# Substitutions in a minibinder for RsfS

The binder covers a stretch of β-sheet, its bordering loops and part of a helix on ribosomal silencing factor RsfS from Bacteroidota. This surface mixes aromatic and aliphatic side chains with acidic and polar ones.

Target sequence: MTDTQQLVNSIIAGIQEKKGSKIVVADLSKLSNSICSYFIICEGGSNTQVDAIASSLKDYVKKETKERPLGMEGLENCEWVVMDYGDVMVHIMQREPRKFYDLENLWQDAKLTEIADI

Starting binder, 92 residues: LEKKKKELSFLEKLLARFIMMSRRLLGLEPIEITKEEVKAMLEGKNAEEAREALKEALGNSEEIAENNMKLLLKIAERIIELQKEIKEEEAQ

In silico complex, binder last:
């Protein structure tokens, strides 16, 4: 059974499978006219790890929820990969672009949840 | 030079997607925006001109969330910076 919280949880698990780190969930659902309900932001240390995280979470979410991304951007470089699941947008970033764009601080009123690294 | 061109292409595609998503959220008529149209929209612009172009792309809606606009503008400003850097490097 698929809902947004199950989707968020499946994405987190898929990120953790490939050791994606510094996972932040930004809850935008209570903000009016936000681009989506949730951002999930995580960090990979290399192009190879970012690619592996993207592949892992895509497969994991499909197995758990049957959902596929509506679109993906950034796979050519794997410095910042965006995966659009409609209500949830996933950002898999290397350190430099993550620091530069600082997505989690763009939403001053969003509830930010940090997921412990494993 | 090639790394900057790849980043630019990625950001143009990303901004196009965010504009289309923002229009849908605002209830505006759906449009398809290509990365080439994003390039044309921002080429030669400064930050204030980019902000106005983005407002126009979002139908000049007064309902645009401030944080959505901040996201779009941050991406647009990086696109403009890369366009300038690439042109300077190609001129050398």

All structures here are computed, and every verdict rests on a predicted interface score, with no affinity measured. Each variant is made from, and compared with, the template, meaning the best design so far. Residues belong to the binder unless marked as the target's.

## p.Glu63Tyr

What happens when tyrosine replaces the loop residue Glu63?

Prediction: p.Glu63Tyr is expected to be neutral. Both residues hydrogen-bond to target Asn33 through their backbone, which may explain the tolerance. Asn67 and Asn68 each lose a hydrogen bond to the target backbone, without evident cost. The template stays.

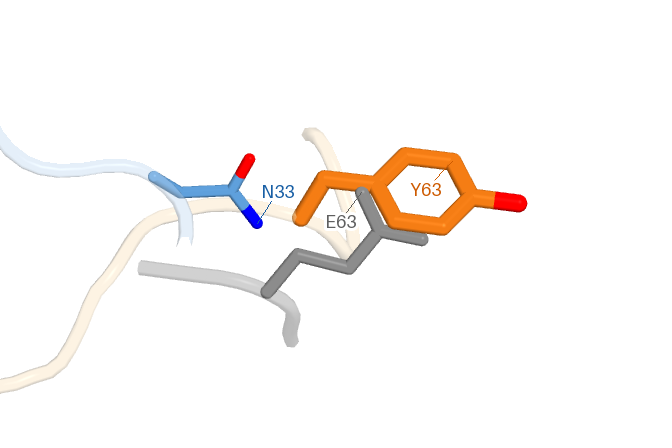
Position 63 in p.Glu63Tyr beside target Asn33, with the old side chain gray, the new one orange and the target blue. In every panel, a dashed line is a polar contact in that particular model; the description keeps to bonds found in a majority of the models.

## p.Phe10Asn and p.Lys74Tyr

How does asparagine at position 10 in helix 1 combine with tyrosine at 74 in helix 4?

Prediction: Together, p.Phe10Asn and p.Lys74Tyr are inferior by the score and are dropped. Phe10 lies against target Glu73, Gly74 and Trp80, whereas asparagine only grazes target Glu76 and Asn77. Lys74 hydrogen-bonds to the backbone of target Phe100 and Tyr101; tyrosine instead rests on target Leu106. Either loss could be responsible.

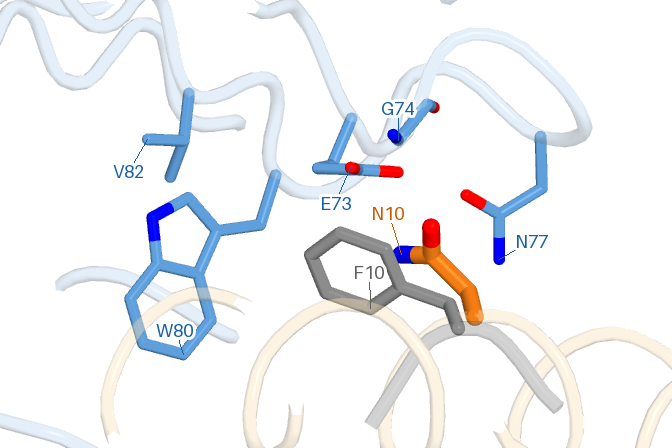
The p.Phe10Asn site with target Glu73, Gly74, Asn77, Trp80 and Val82.

## p.Leu11Pro

What does proline do in place of Leu11 in helix 1?

Prediction: p.Leu11Pro is predicted to diminish binding greatly and is discarded. Leucine only brushes target Trp80 and Tyr101, and proline still brushes the latter. Elsewhere, however, Lys3 and Arg17 lose salt bridges to target Glu79 and Asp84, respectively, and Phe18 leaves target Ile35. Lacking an amide hydrogen, proline probably distorts the helix that carries them all.

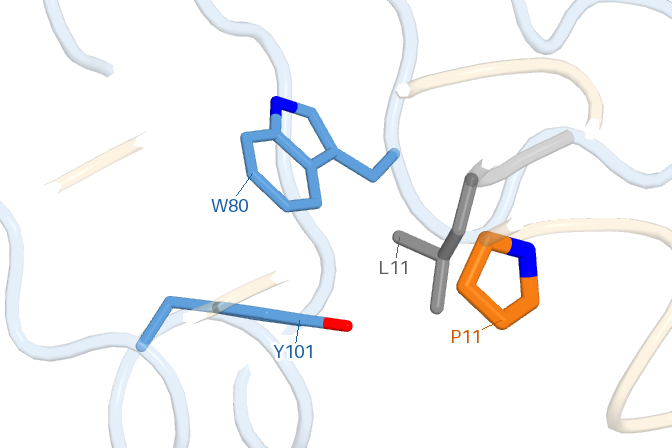
A view of p.Leu11Pro with target Trp80 and Tyr101.

## p.Lys6Arg and p.Glu63Gly

What follows from arginine at position 6 in helix 1 plus glycine at 63?

Prediction: p.Lys6Arg with p.Glu63Gly scores about level with the template, which is retained. Contact with target Asn77 loosens at position 6, and position 63 loses its hydrogen bond to target Asn33. A new salt bridge from Arg24 to target Asp84 may offset the one lost between Lys3 and target Glu79.

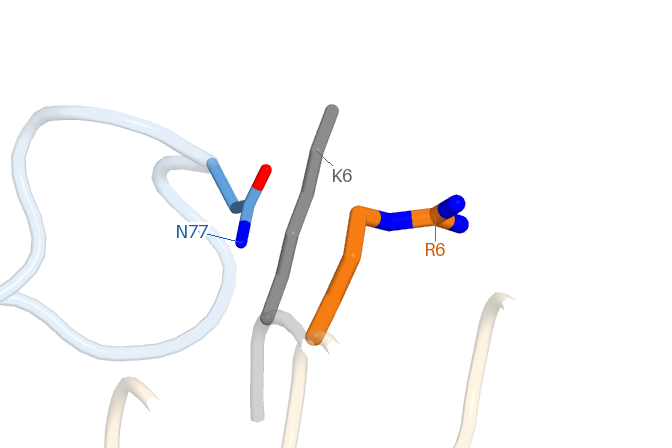
The p.Lys6Arg site beside target Asn77.

## p.Arg17Pro

How does the design respond to proline at position 17 in helix 1?

Prediction: p.Arg17Pro is predicted to be strongly deleterious and is rejected. Arginine lies on target Gly71 and forms salt bridges with target Glu73 and Asp84; proline makes no lasting contact. Lost charge pairing and a disturbed helix probably both contribute.

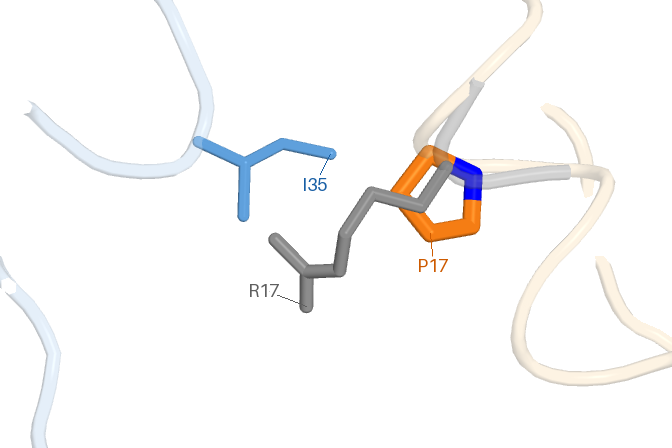
The p.Arg17Pro site with target Ile35, the old binder superposed on the new pose.

## p.Lys6His

Does histidine in place of Lys6 make a difference?

Prediction: p.Lys6His leaves predicted binding essentially unchanged and is not kept. Lysine rests against target Asn77, while histidine hardly reaches it, suggesting that this contact contributes little.

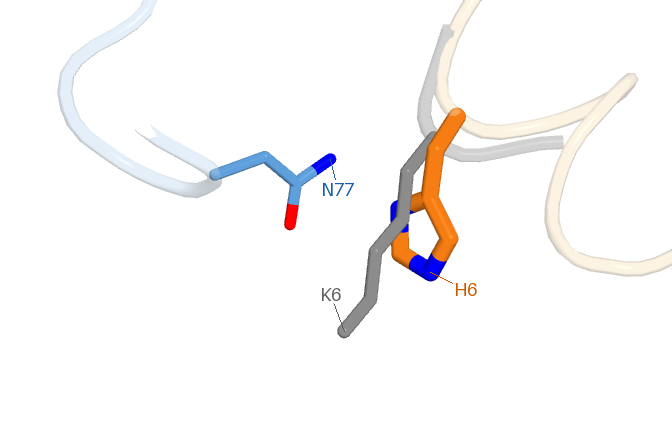
A view of p.Lys6His with target Asn77.

## p.Met21Lys

What is the effect of a positive charge at position 21 in helix 1?

Prediction: p.Met21Lys is predicted to boost binding and enters the template. Lysine preserves methionine's packing against target Ile35, Asp84 and Met89, adding a salt bridge to target Asp84 and a hydrogen bond to the backbone of target Gly86. Its hydrocarbon stem apparently stands in for methionine while its charged tip satisfies polar partners.

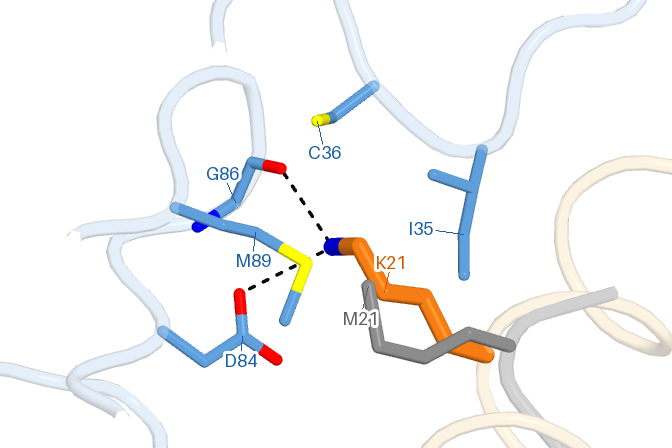
The p.Met21Lys site with target Ile35, Cys36, Asp84, Gly86 and Met89.

## p.Arg24Lys and p.Asn67Gly

How do lysine at position 24 in helix 1 and glycine at 67 in helix 4 fare together?

Prediction: The variant with p.Arg24Lys and p.Asn67Gly is superior by the score, and both carry forward. Neither residue at 24 touches the target consistently. Asn67 leans on target Trp107, which glycine only skims. Nearby, Asn68 gains a hydrogen bond to that tryptophan and Ala65 a backbone hydrogen bond to target Asn33, although Arg78 leaves target Phe100 and Tyr101. Glycine may let its neighbours settle closer, but neither substitution is tested alone.

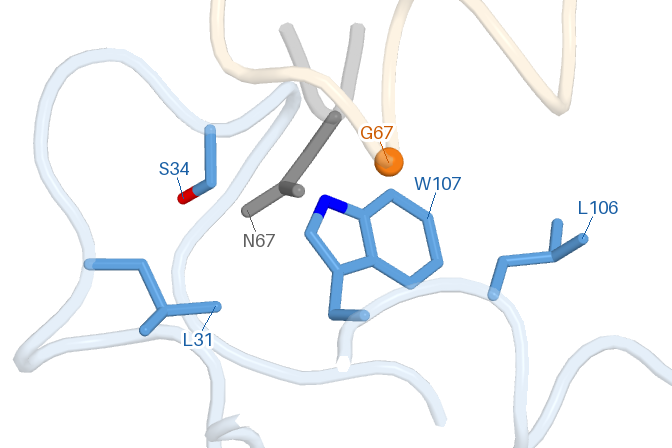
The p.Asn67Gly site with target Leu31, Ser34, Leu106 and Trp107.

## p.Gly67Val

What happens when position 67 takes a branched side chain?

Prediction: p.Gly67Val is predicted to be deleterious, so glycine stays. Valine adds packing against target Leu31 and Trp107, yet the hydrogen bonds just gained by Ala65 and Asn68 disappear, as does the one from Lys74 to target Phe100. Its bulk may push these polar partners out of alignment.

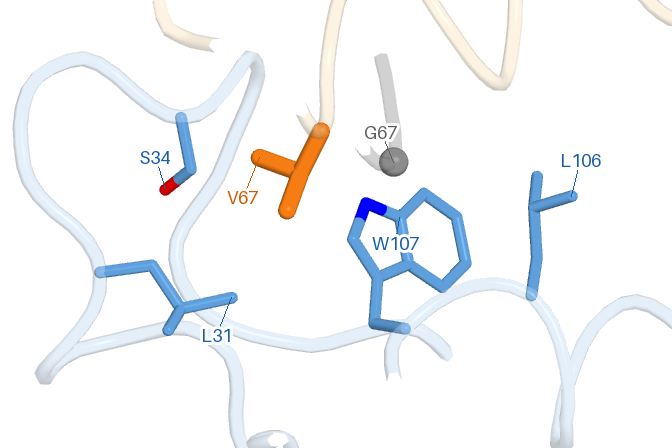
A view of p.Gly67Val with target Leu31, Ser34, Leu106 and Trp107.

## p.Ala65Lys

How does lysine compare with alanine at loop position 65?

Prediction: p.Ala65Lys is neutral by the score and is not adopted. Packing against target Ser32 replaces the backbone hydrogen bond to target Asn33. Glu63 gains a hydrogen bond to target Asn33 while Asn68 loses its hold on target Ile35, so the changes may cancel.

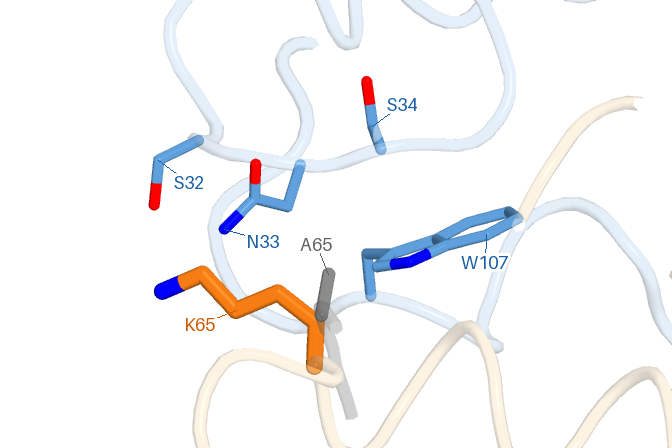
The p.Ala65Lys site with target Ser32, Asn33, Ser34 and Trp107.

## p.Leu58Ile

Does exchanging Leu58 in helix 3 for its isomer matter?

Prediction: With p.Leu58Ile, modelled binding is about the same, and the template stands. Neither residue holds a target contact, consistent with a conservative change away from the interface.

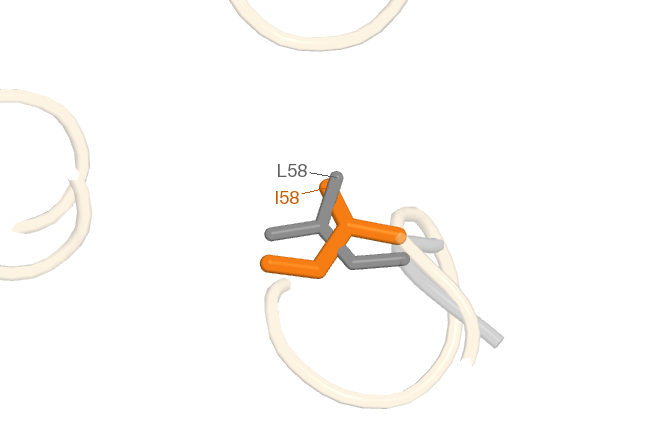
The p.Leu58Ile site, with no target residue near enough to draw.

## p.Leu71Asp

What does aspartate do at position 71 in helix 4?

Prediction: p.Leu71Asp is far inferior by the score and is set aside. Leucine nestles against target Phe39 and Leu106. Aspartate gives that up for a hydrogen bond to target Trp107, while Asn68 loses its own bond to that residue. Stripping water from a carboxylate in this hydrophobic patch is probably costly.

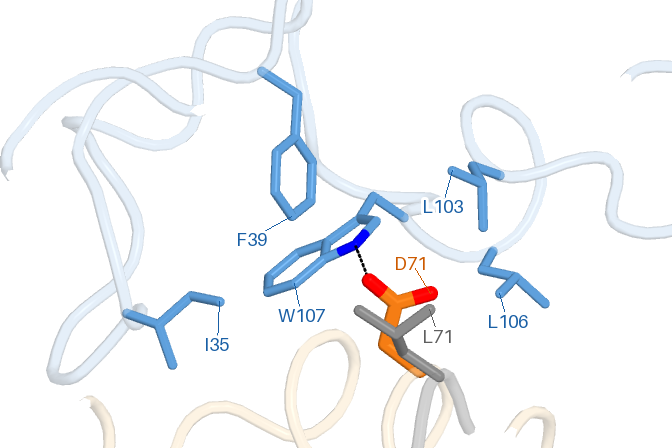
The p.Leu71Asp site with target Ile35, Phe39, Leu103, Leu106 and Trp107.

## p.Leu25Ala

What comes of shortening Leu25 in helix 1 to alanine?

Prediction: p.Leu25Ala is predicted to be beneficial and joins the template. Leucine contacts target Asn33 and Ser34, alanine only the former. Ala65 also loses its hydrogen bond to target Asn33, and Leu71 its contact with target Phe39. These losses do not explain the gain.

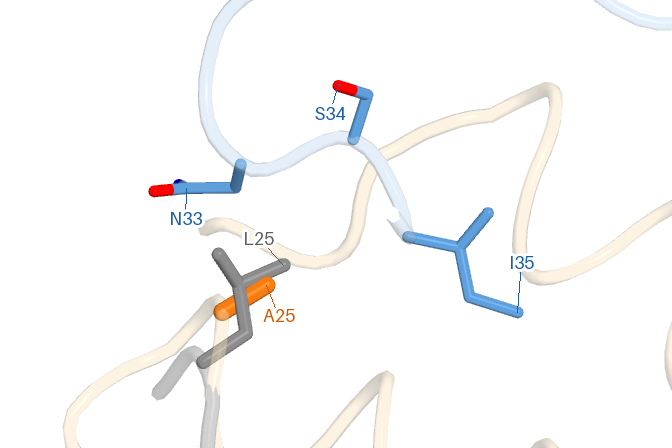
A view of p.Leu25Ala with target Asn33, Ser34 and Ile35.

## p.Lys6Arg and p.Ala25Arg

How does the binder fare with arginine at both 6 and 25?

Prediction: The pairing of p.Lys6Arg and p.Ala25Arg is predicted to be neutral, and neither is kept. Arg6 again loosens contact with target Asn77. Arg25 reaches beyond alanine to span target Asn33, Ser34 and Ile35, hydrogen-bonding to the serine's backbone. A long side chain seems to fit, so smallness alone is unlikely to explain alanine's advantage over leucine.

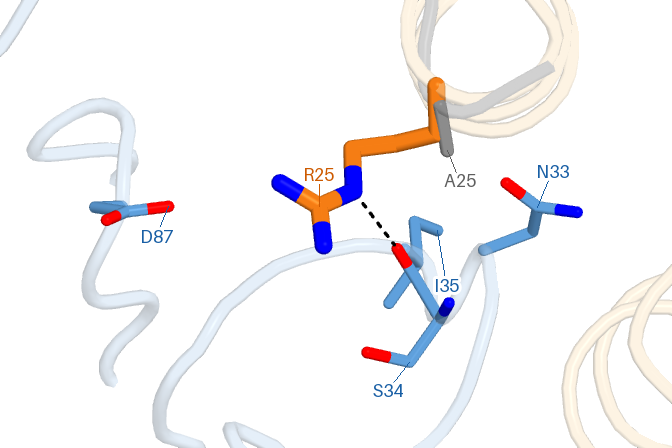
The p.Ala25Arg site with target Asn33, Ser34, Ile35 and Asp87.

## p.Ala65Leu

What does a larger hydrophobic residue do at position 65?

Prediction: p.Ala65Leu roughly ties with the template by the score, so alanine remains. Leucine turns glancing contacts into packing against target Leu31, Asn33, Ser34 and Trp107. Losses elsewhere, including the hydrogen bond from Asn68 to target Ile35, may offset this.

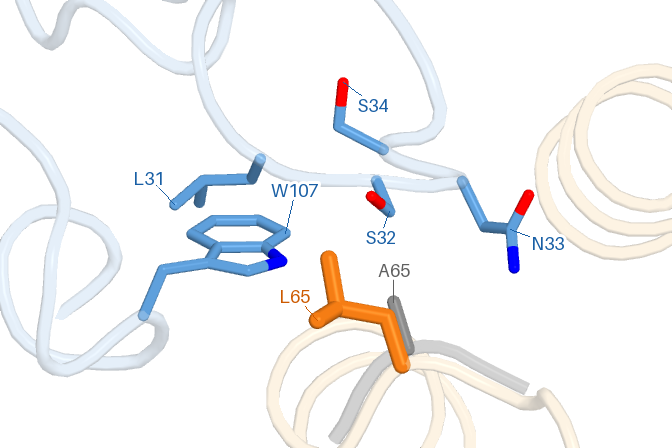
The p.Ala65Leu site with target Leu31, Ser32, Asn33, Ser34 and Trp107.

## p.Gly67Val with Ala25 present

How does valine at 67 behave in the current template?

Prediction: Here too, p.Gly67Val is predicted to diminish binding and is dropped. Valine presses on target Trp107, while Asn68 again loses its hydrogen bond to that residue and Lys70 leaves target Leu106. The repetition suggests that this bond is worth more than the added packing.

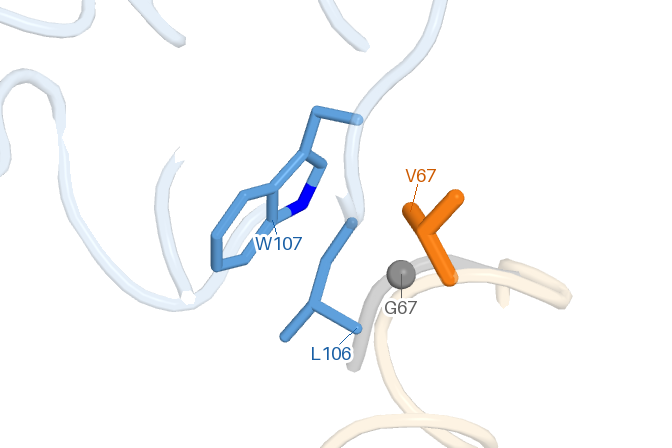
A view of p.Gly67Val with target Leu106 and Trp107.

## p.Ser22Ala

What happens when Ser22 in helix 1 loses its hydroxyl?

Prediction: p.Ser22Ala has no appreciable effect on computed binding, leaving the template unchanged. Both residues merely graze target Ile35, so the hydroxyl appears dispensable.

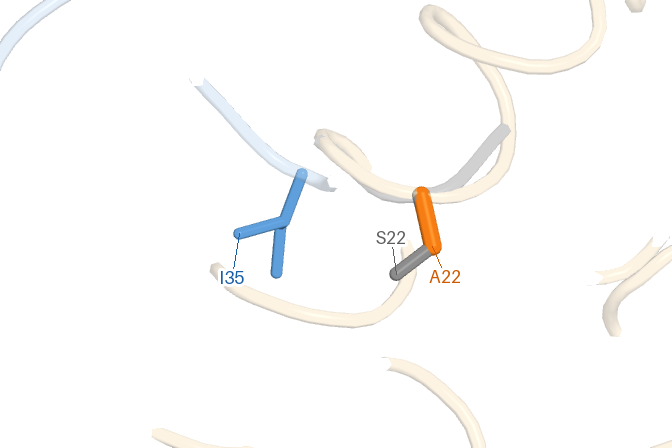
The p.Ser22Ala site beside target Ile35.

## What the target wants from a binder

The best design carries p.Met21Lys, p.Arg24Lys, p.Leu25Ala and p.Asn67Gly. It is far superior to the start by the score, and its interface is predicted with confidence.

Final sequence: LEKKKKELSFLEKLLARFIMKSRKALGLEPIEITKEEVKAMLEGKNAEEAREALKEALGNSEEIAEGNMKLLLKIAERIIELQKEIKEEEAQ

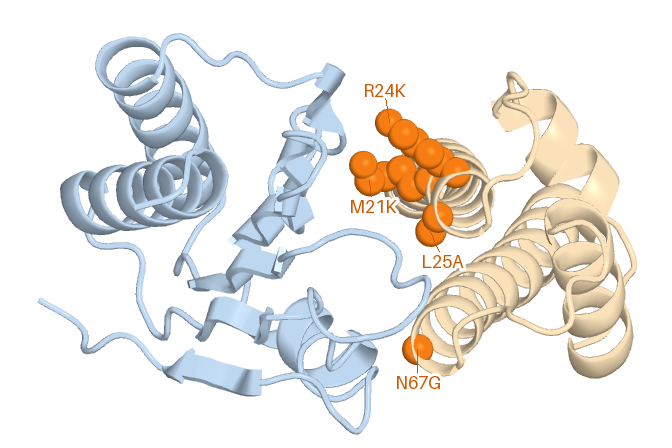
The final complex, with the target pale blue, the binder pale orange and side chains that differ from the start as orange spheres.

On helix 1, the predictions favor hydrophobic Phe10, Leu14 and Phe18 over target Trp80, Val82, Ile35 and Met89, although none is varied alone. Beside them they favor long, positive side chains: Arg17 pairing with target Glu73 and Asp84, and Lys21 with target Asp84. Alanine is preferred to leucine at 25.

On helix 4, they favor hydrophobic Leu71 against target Leu106, and glycine over valine at 67, probably so that Asn68 can hydrogen-bond to target Trp107. Asn68 and Lys74 also supply hydrogen bonds to the target backbone.

Positions 6, 22, 58, 63 and 65 tolerate the substitutions tried. The predictions argue against proline within helix 1, a negative charge at 71, and added packing at 67 that costs neighbouring hydrogen bonds.